Student: The target is a bacterial SprT-like family protein: MTKWERVIGVEVAGMYVRRMKTRWGSCNSNAKTIRLNTDLAKKPPECLEYIMVHEMVHILEPTHNERFQNWMHQFMPDWPHRRQLLNRLPVRHEDWEY

The starting binder is a nanobody, numbered sequentially along its chain: DVQLVESGGGLVQPGGSLRLSCAASGRTSGILITGWFRQAPGKEREFVVAIQLTGITYDAVSLEGRFTISRDNAKNTVYLQINSLRPEDTAVYYCASTTRPVPIDEVTESDMQYWGQGTLVTVSS

Predicted complex (target, then binder):
Amino acid sequence: MTKWERVIGVEVAGMYVRRMKTRWGSCNSNAKTIRLNTDLAKKPPECLEYIMVHEMVHILEPTHNERFQNWMHQFMPDWPHRRQLLNRLPVRHEDWEY
Amino acid sequence: DVQLVESGGGLVQPGGSLRLSCAASGRTSGILITGWFRQAPGKEREFVVAIQLTGITYDAVSLEGRFTISRDNAKNTVYLQINSLRPEDTAVYYCASTTRPVPIDEVTESDMQYWGQGTLVTVSS
């Protein structure tokens, strides 16, 4: 069980790394599975961590509502900086639409 | 702010059981971890058990599973069930909570932001 699983209080049933065309990650909240884009390896480690936490929180709250945002603020207060960093660094080689 | 009020302490016989309550009031919406600590006479306050917002729990290994934490969200109340009580369990039991995102198995006294007044449990024949 990862450190973030113990912090957030979720048990991830499966975590998969896949090349993805339109997103950095995804979560199947019912199956408690997470997919992470292989392109996260081209980013600073804090970007991977941000996406991982983002998808884990979807196990608790499937939609991007106020509750989801409040948990992101609490679990990872610097998440806006990490999102900004993720969006600045070149993934444009991979031709992403975010 | 958050107020925590413990109740349920008292005098019990060895081998008995007791349920402590910790009622939370105030701005409780950000609380991630609630736990129980205890302080025996002449000793340092020590960790007993904690529960995370999502329901996962962690208890001190030395307590051999005799201490069970549970939660009633409708009442904003956390419970500590103590079974097979021993004289060495005599202590003041404190409820504590925090908004800090720490791994449940690494919670320490210094992570806690809010504390109750304590409730005394005395185990004697």
């Amino acid at each position: 069980m990862t450190k973030w699983e113990r912090v957030i209080g979720v048990e991830v049933a499966g975590m998969y790394v896949r090349r993805m065309k339109t997103r950095w990650g995804s979560c199947n909240s019912n199956a408690k599975t997470i997919r992470l884009n292989t392109d996260l390896a081209k980013k600073p480690p804090e970007c991977l961590e941000y996406i991982m936490v983002h998808e884990m929180v979807h196990i608790l709250e499937p939609t991007h509502n106020e509750r989801f945002q409040n948990w992101m603020h609490q679990f990872m207060p610097d998440w806006p900086h990490r999102r900004q960093l993720l969006n600045r660094l070149p993934v444009r080689h991979e031709d992403w639409e975010y | 702010d958050v107020q925590l009020v413990e109740s349920g302490g008292g005098l019990v016989q060895p081998g008995g059981s007791l349920r402590l309550s910790c009622a939370a009031s105030g701005r409780t919406s950000g609380i991630l971890i609630t736990g129980w600590f205890r302080q025996a006479p002449g000793k340092e306050r020590e960790f007993v058990v904690a529960i995370q917002l999502t329901g996962i729990t962690y208890d001190a290994v030395s307590l051999e599973g005799r201490f069970t934490i549970s939660r009633d969200n409708a009442k904003n109340t956390v419970y500590l069930q103590i079974n097979s009580l021993r004289p060495e369990d005599t202590a003041v039991y404190y409820c504590a909570s925090t908004t800090r995102p720490v791994p449940i198995d690494e919670v320490t006294e210094s992570d806690m932001q809010y504390w109750g007044q304590g409730t005394l449990v005395t185990v004697s024949s």

Where do they meet?

Tutor: The structures and binding effects here are all model predictions, so experiments might show something different. The nanobody's CDR1 lies against the target's helical residues Q74 and F75. CDR2 meets the target's V7 to G9 stretch, where a helix gives way to a loop, and also touches W71. CDR3 spans target K3, R6, V7, Q74 and F75.

Student: Suppose I introduce L32→I in CDR1. What happens to binding?

Tutor: Predicted binding decreases, so the starting design remains the running best. L32 rests against target Q74 and F75, while the variant has no reliable placement. Isoleucine is just as hydrophobic but branches nearer the backbone, which suggests that shape matters here.

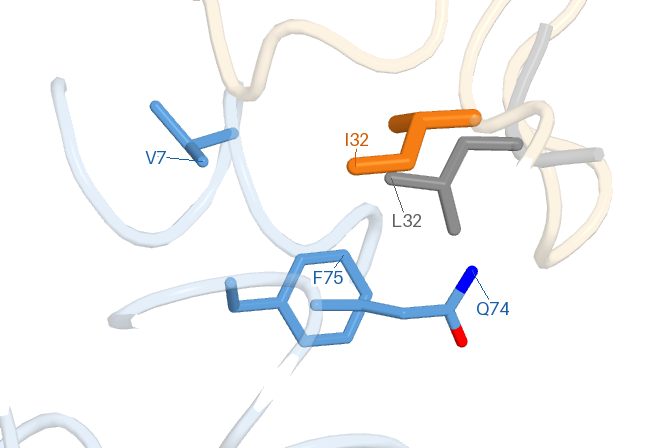
L32→I beside target V7, Q74 and F75, with the old side chain gray, the new one orange and target residues blue. Each close-up shows one of several predicted models, with close polar atoms joined by dashes; the text follows the consensus of the predictions, so the two can differ.

Student: Is binding lower or higher after L53→P in CDR2?

Tutor: Higher, in the prediction, and this becomes the running best. Leucine touches target W71, whereas proline has no lasting contact. Meanwhile, binder Q52 trades a hydrogen bond to the backbone of target I8 for one to that of R6. Proline's rigidity may settle the loop favorably, though that is an inference.

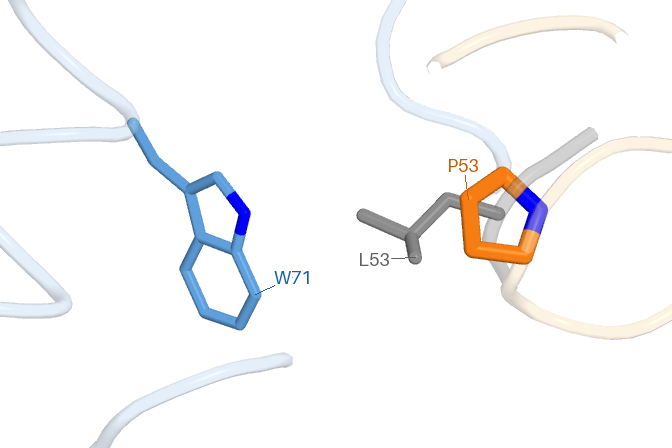
L53→P beside target W71.

Student: Does the nanobody bind better with L32→F/Q52→W?

Tutor: No, it is predicted to bind far worse. L32's packing against target Q74 and F75, and Q52's hydrogen bonds to the R6 and V7 backbone, give way to an uncertain arrangement. The larger rings may crowd the interface, but this design cannot separate their effects.

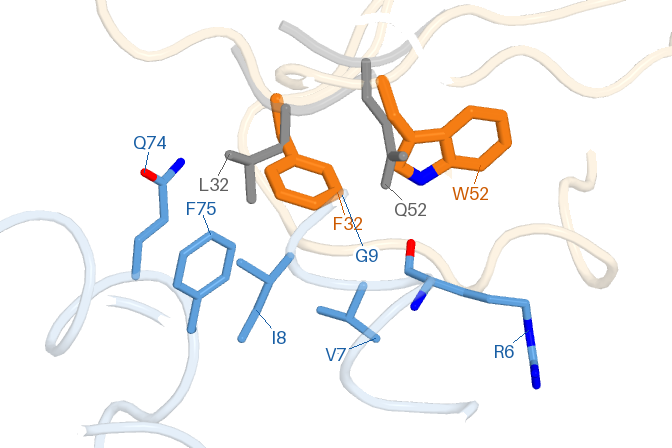
L32→F/Q52→W overlaid on the earlier pose, near target R6, V7, Q74 and F75.

Student: Tell me plainly whether L32→I helps or harms now that P53 is present.

Tutor: It harms predicted binding greatly. Leucine's contacts with target Q74 and F75 again have no dependable counterpart, so the altered CDR2 does not make isoleucine acceptable.

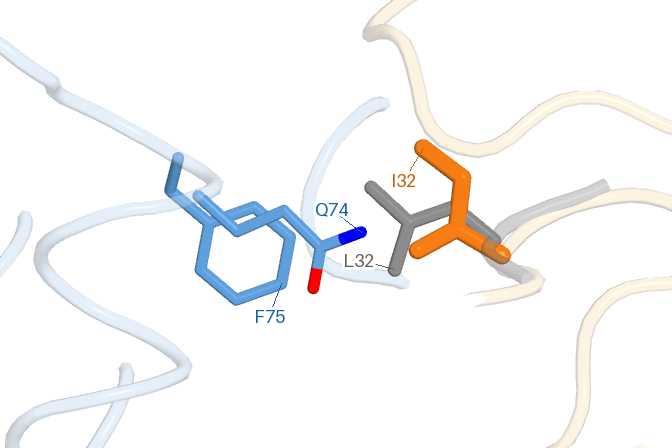
L32→I overlaid on the earlier pose, beside target Q74 and F75.

Student: What happens if I introduce I56→F in CDR2?

Tutor: Computed binding increases, and F56 joins P53 in the running best. Isoleucine reaches only target G9, while phenylalanine lies across M1, G9, V10 and E11. Glycine leaves the backbone accessible, and a broad, flat ring plausibly covers that loop surface better.

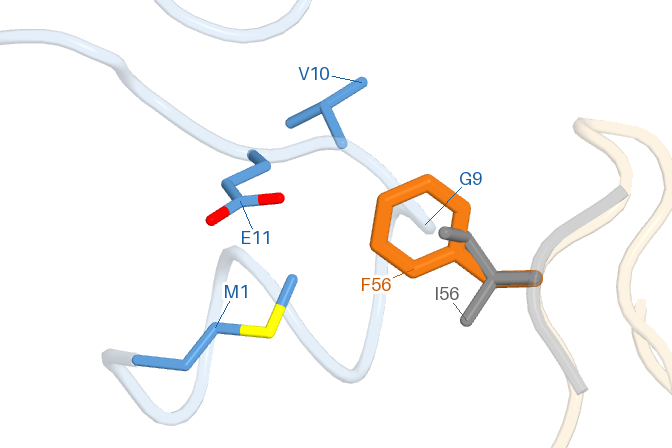
I56→F beside target M1, G9, V10 and E11.

Student: Is binding lower or higher after P103→M/D105→E in CDR3?

Tutor: Much lower, by prediction. P103 nestles against target K3, R6 and V7, and D105 packs against R6 and forms a salt bridge with it. The variant cannot be placed with confidence. Glutamate keeps the charge, so its extra length, the loss of proline's rigidity, or both could be responsible.

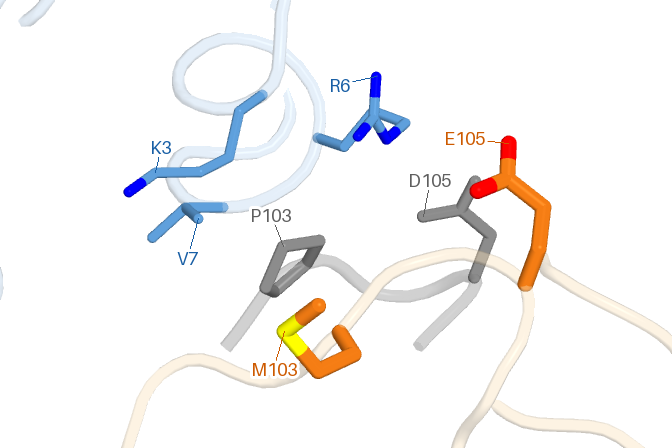
P103→M/D105→E overlaid on the earlier pose, near target K3, R6 and V7.

Student: Does it bind better with Q52→S?

Tutor: No, modelled binding is far worse. Glutamine's amide hydrogen-bonds to the backbone of target R6 and V7, whereas serine only grazes G9. It seems too short to supply those bonds, and nothing in this design makes up for them.

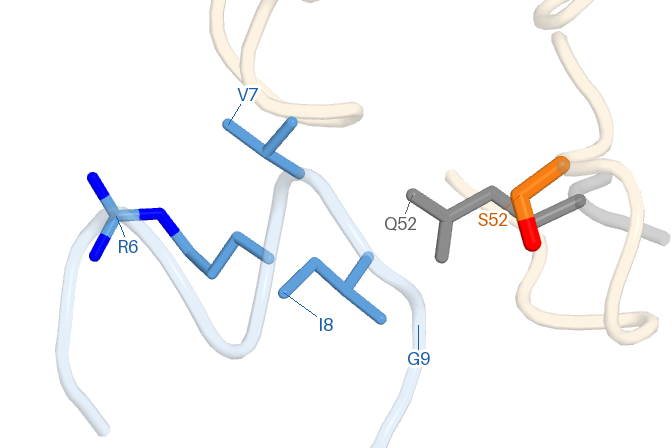
Q52→S beside target R6, V7, I8 and G9.

Student: Does F56→S/E106→D help or harm?

Tutor: It harms predicted binding. S56 hydrogen-bonds to the target's G9 backbone but gives up the ring's broad packing. In CDR3, the shorter D106 loses E106's salt bridge to target R6, and binder P103 also slips off R6. Either replacement could account for the decline.

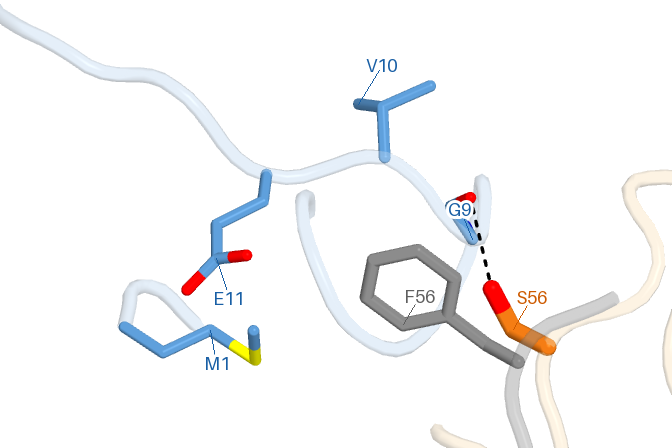
F56→S beside target M1, G9, V10 and E11.

Student: Suppose I introduce L32→D. What happens?

Tutor: Expected binding drops sharply. Leucine covers target Q74 and F75, and with aspartate no convincing complex emerges. Burying a negative charge against F75's nonpolar ring would probably cost favorable interactions with water and return little.

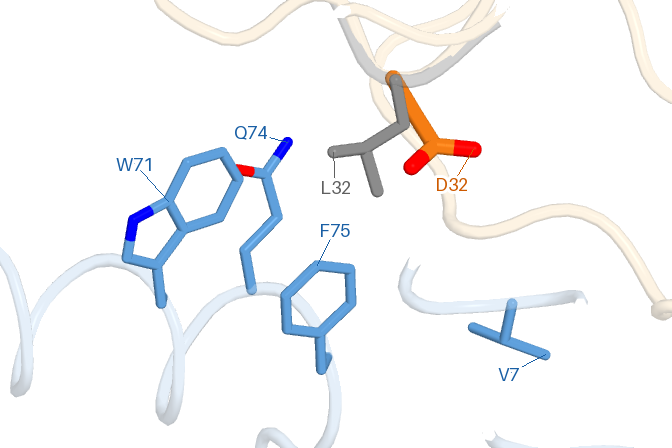
L32→D overlaid on the earlier pose, near target V7, W71, Q74 and F75.

Student: Is binding lower or higher after L32→V?

Tutor: Far lower, as modelled. Valine still touches target Q74 and F75, but other contacts disappear: binder G30's backbone hydrogen bond to Q74, T54's packing against target G9, and F56's against M1. Perhaps the nanobody shifts to bring the shorter side chain into contact, disturbing both CDR1 and CDR2.

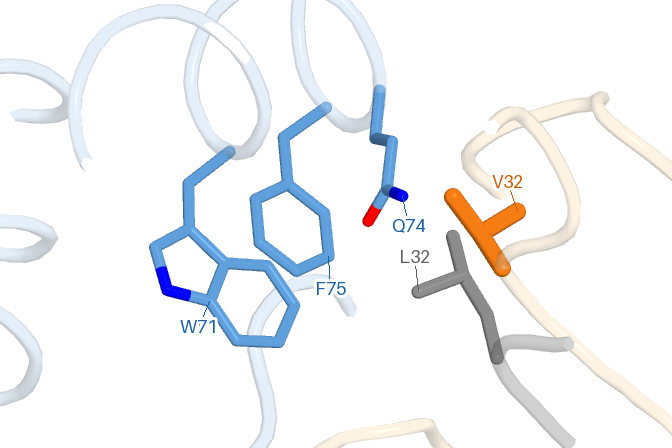
L32→V beside target W71, Q74 and F75.

Student: Does the nanobody bind better with P103→V?

Tutor: No, the prediction is far worse. Proline fits against target K3, R6 and V7, while the valine design has no trustworthy pose. The residues are similar in size, so proline's ring shape or its restraint on the backbone may be what counts.

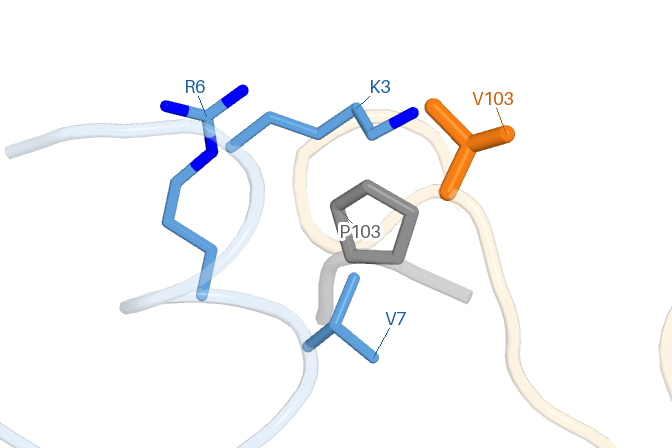
P103→V overlaid on the earlier pose, near target K3, R6 and V7.

Student: Tell me whether P103→I helps or harms.

Tutor: It harms computed binding severely. The fit against target K3, R6 and V7 again gives way to an unresolved placement. Extra hydrophobic bulk apparently cannot stand in for proline's geometry.

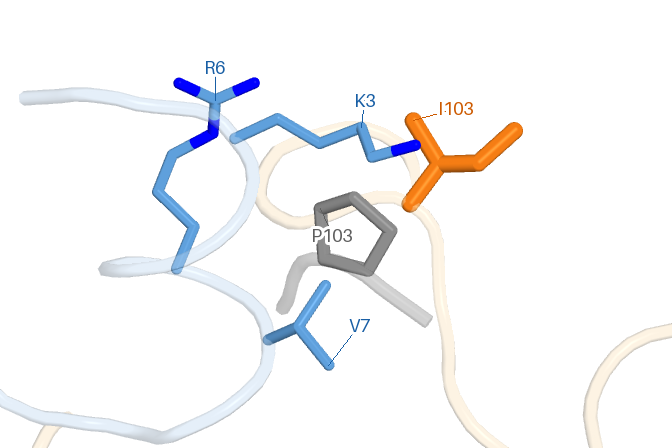
P103→I overlaid on the earlier pose, near target K3, R6 and V7.

Student: What happens to binding with D105→T/E106→L?

Tutor: It is predicted to fall steeply. Both acidic residues form salt bridges with target R6, which neither neutral replacement can do, and the variant finds no clear position. Lost charge pairing is a likely cause, though each replacement's share is unknown.

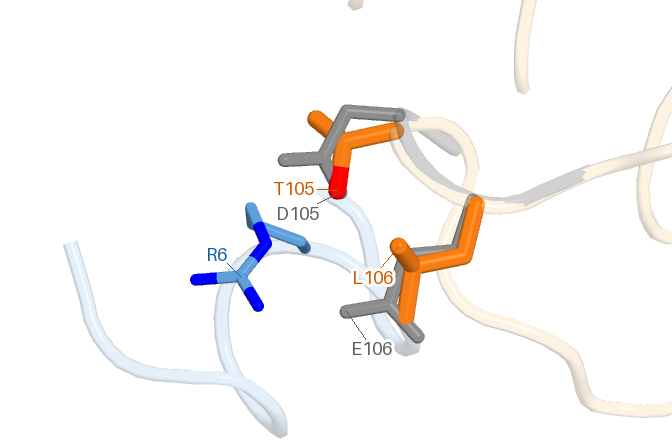
D105→T/E106→L overlaid on the earlier pose, beside target R6.

Student: Is binding lower or higher after V102→F in CDR3?

Tutor: Much lower, in the model. Valine only brushes target R6 and V7, and the variant has no reliable pose, so the contacts don't explain the loss. A large ring might clash or distort the loop.

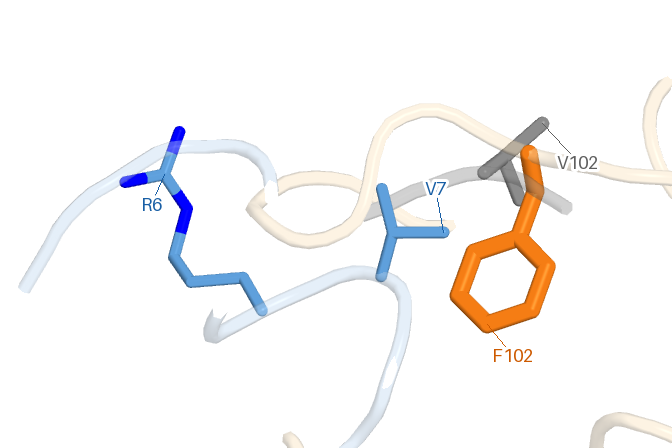
V102→F overlaid on the earlier pose, beside target R6 and V7.

Student: Does it bind better with P101→L, also in CDR3?

Tutor: No, predicted binding is worse. Leucine keeps proline's contact with target F75 and even adds V7. Loosening the loop may cost more than that added packing returns.

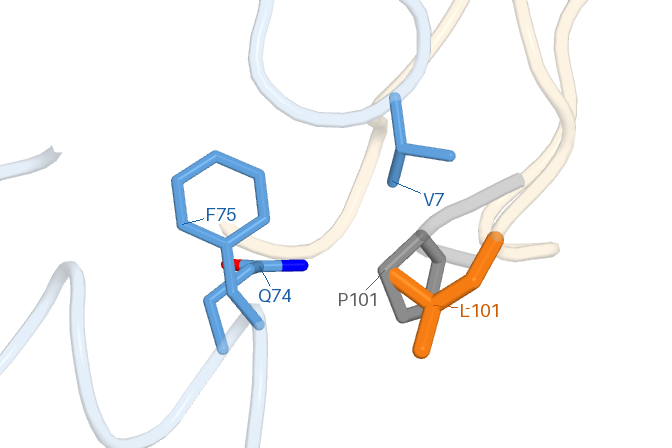
P101→L beside target V7, Q74 and F75.

Student: Tell me plainly whether Q52→S/P53→F helps or harms.

Tutor: It helps predicted binding, and both replacements enter the running best. Where proline has no steady partner, F53 packs against target L60, W71 and F75, a hydrophobic patch well suited to an aromatic ring. S52 gives up the hydrogen bonds to the target's R6 and V7 backbone and merely skims G9, while binder P103 loses contact with R6. Since Q52→S alone fares far worse on the same background, the rescue comes from P53→F. Serine might make room for the ring, but no design pairs F53 with Q52 to check that.

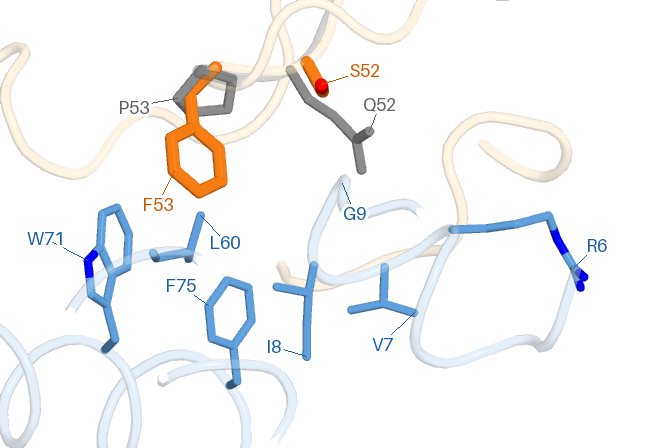
Q52→S/P53→F beside target R6, V7, G9, L60, W71 and F75.

Student: Suppose I introduce L32→R/P103→N. What happens?

Tutor: Modelled binding decreases greatly. In the running best, L32 now touches target W71 as well as Q74 and F75, and P103 sits against K3 and V7. The variant has no well-defined placement. Arginine brings charge to an aromatic patch and asparagine removes proline's constraint, so either could hurt.

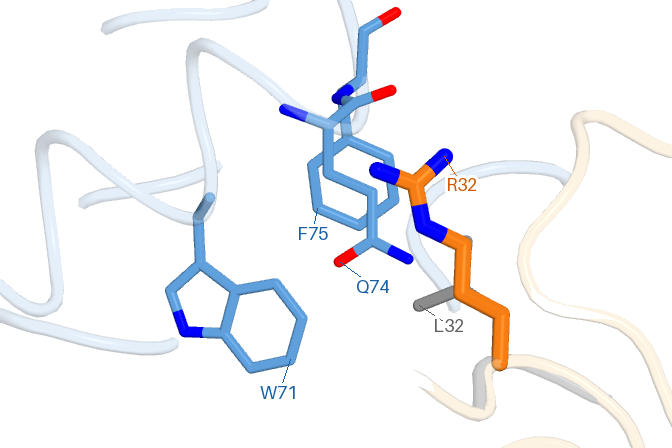
L32→R overlaid on the earlier pose, near target W71, Q74 and F75.

Student: Is binding lower or higher after L32→F alone?

Tutor: Far lower, by prediction. Leucine's fit against target W71, Q74 and F75 is replaced by an uncertain pose. Aromatic neighbors do not guarantee room for another ring, and this space seems to match leucine's size and shape.

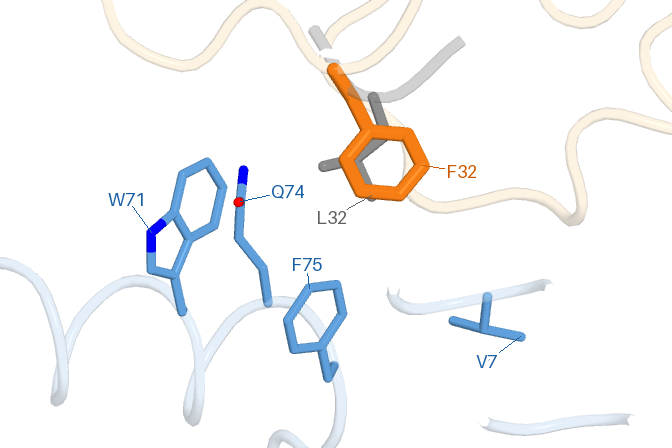
L32→F beside target V7, W71, Q74 and F75.

Student: Which design is best overall?

Tutor: The one carrying Q52→S/L53→F/I56→F relative to the start: DVQLVESGGGLVQPGGSLRLSCAASGRTSGILITGWFRQAPGKEREFVVAISFTGFTYDAVSLEGRFTISRDNAKNTVYLQINSLRPEDTAVYYCASTTRPVPIDEVTESDMQYWGQGTLVTVSS

Its predicted binding is far better than the starting design's, and its modelled interface is moderately confident.

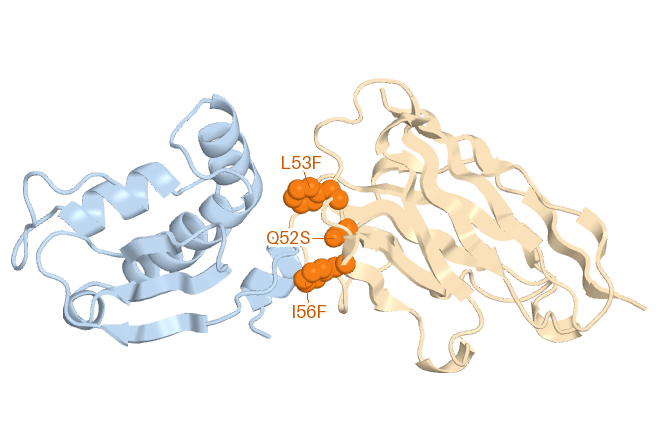
The whole final complex, with the target pale blue, the binder pale orange and the side chains of Q52→S/L53→F/I56→F as orange spheres.

Student: So what does this target want from a binder?

Tutor: The predictions favor aromatic rings in CDR2, with F53 on the target's L60, W71 and F75 patch and F56 across its M1, G9, V10 and E11. Serine at binder position 52 is acceptable alongside F53, but with P53 the hydrogen-bonding glutamine does much better. In CDR1 they favor leucine at 32 over every alternative tried, whether shorter, differently branched, aromatic or charged.

In CDR3 they favor prolines at 101 and 103, a compact valine at 102, and the acidic D105 and E106 facing target R6, although the evidence for those acids comes only from paired replacements. Hydrogen bonds complete the modelled interface, joining the backbones of binder G30 and T99 to target Q74, binder T54 to the G9 backbone, and the binder's I104 backbone to that of R6.

The predictions argue against replacing L32, trading the CDR3 prolines for other hydrophobic residues, putting a bulky ring at 102, or giving up the charge pairing around target R6.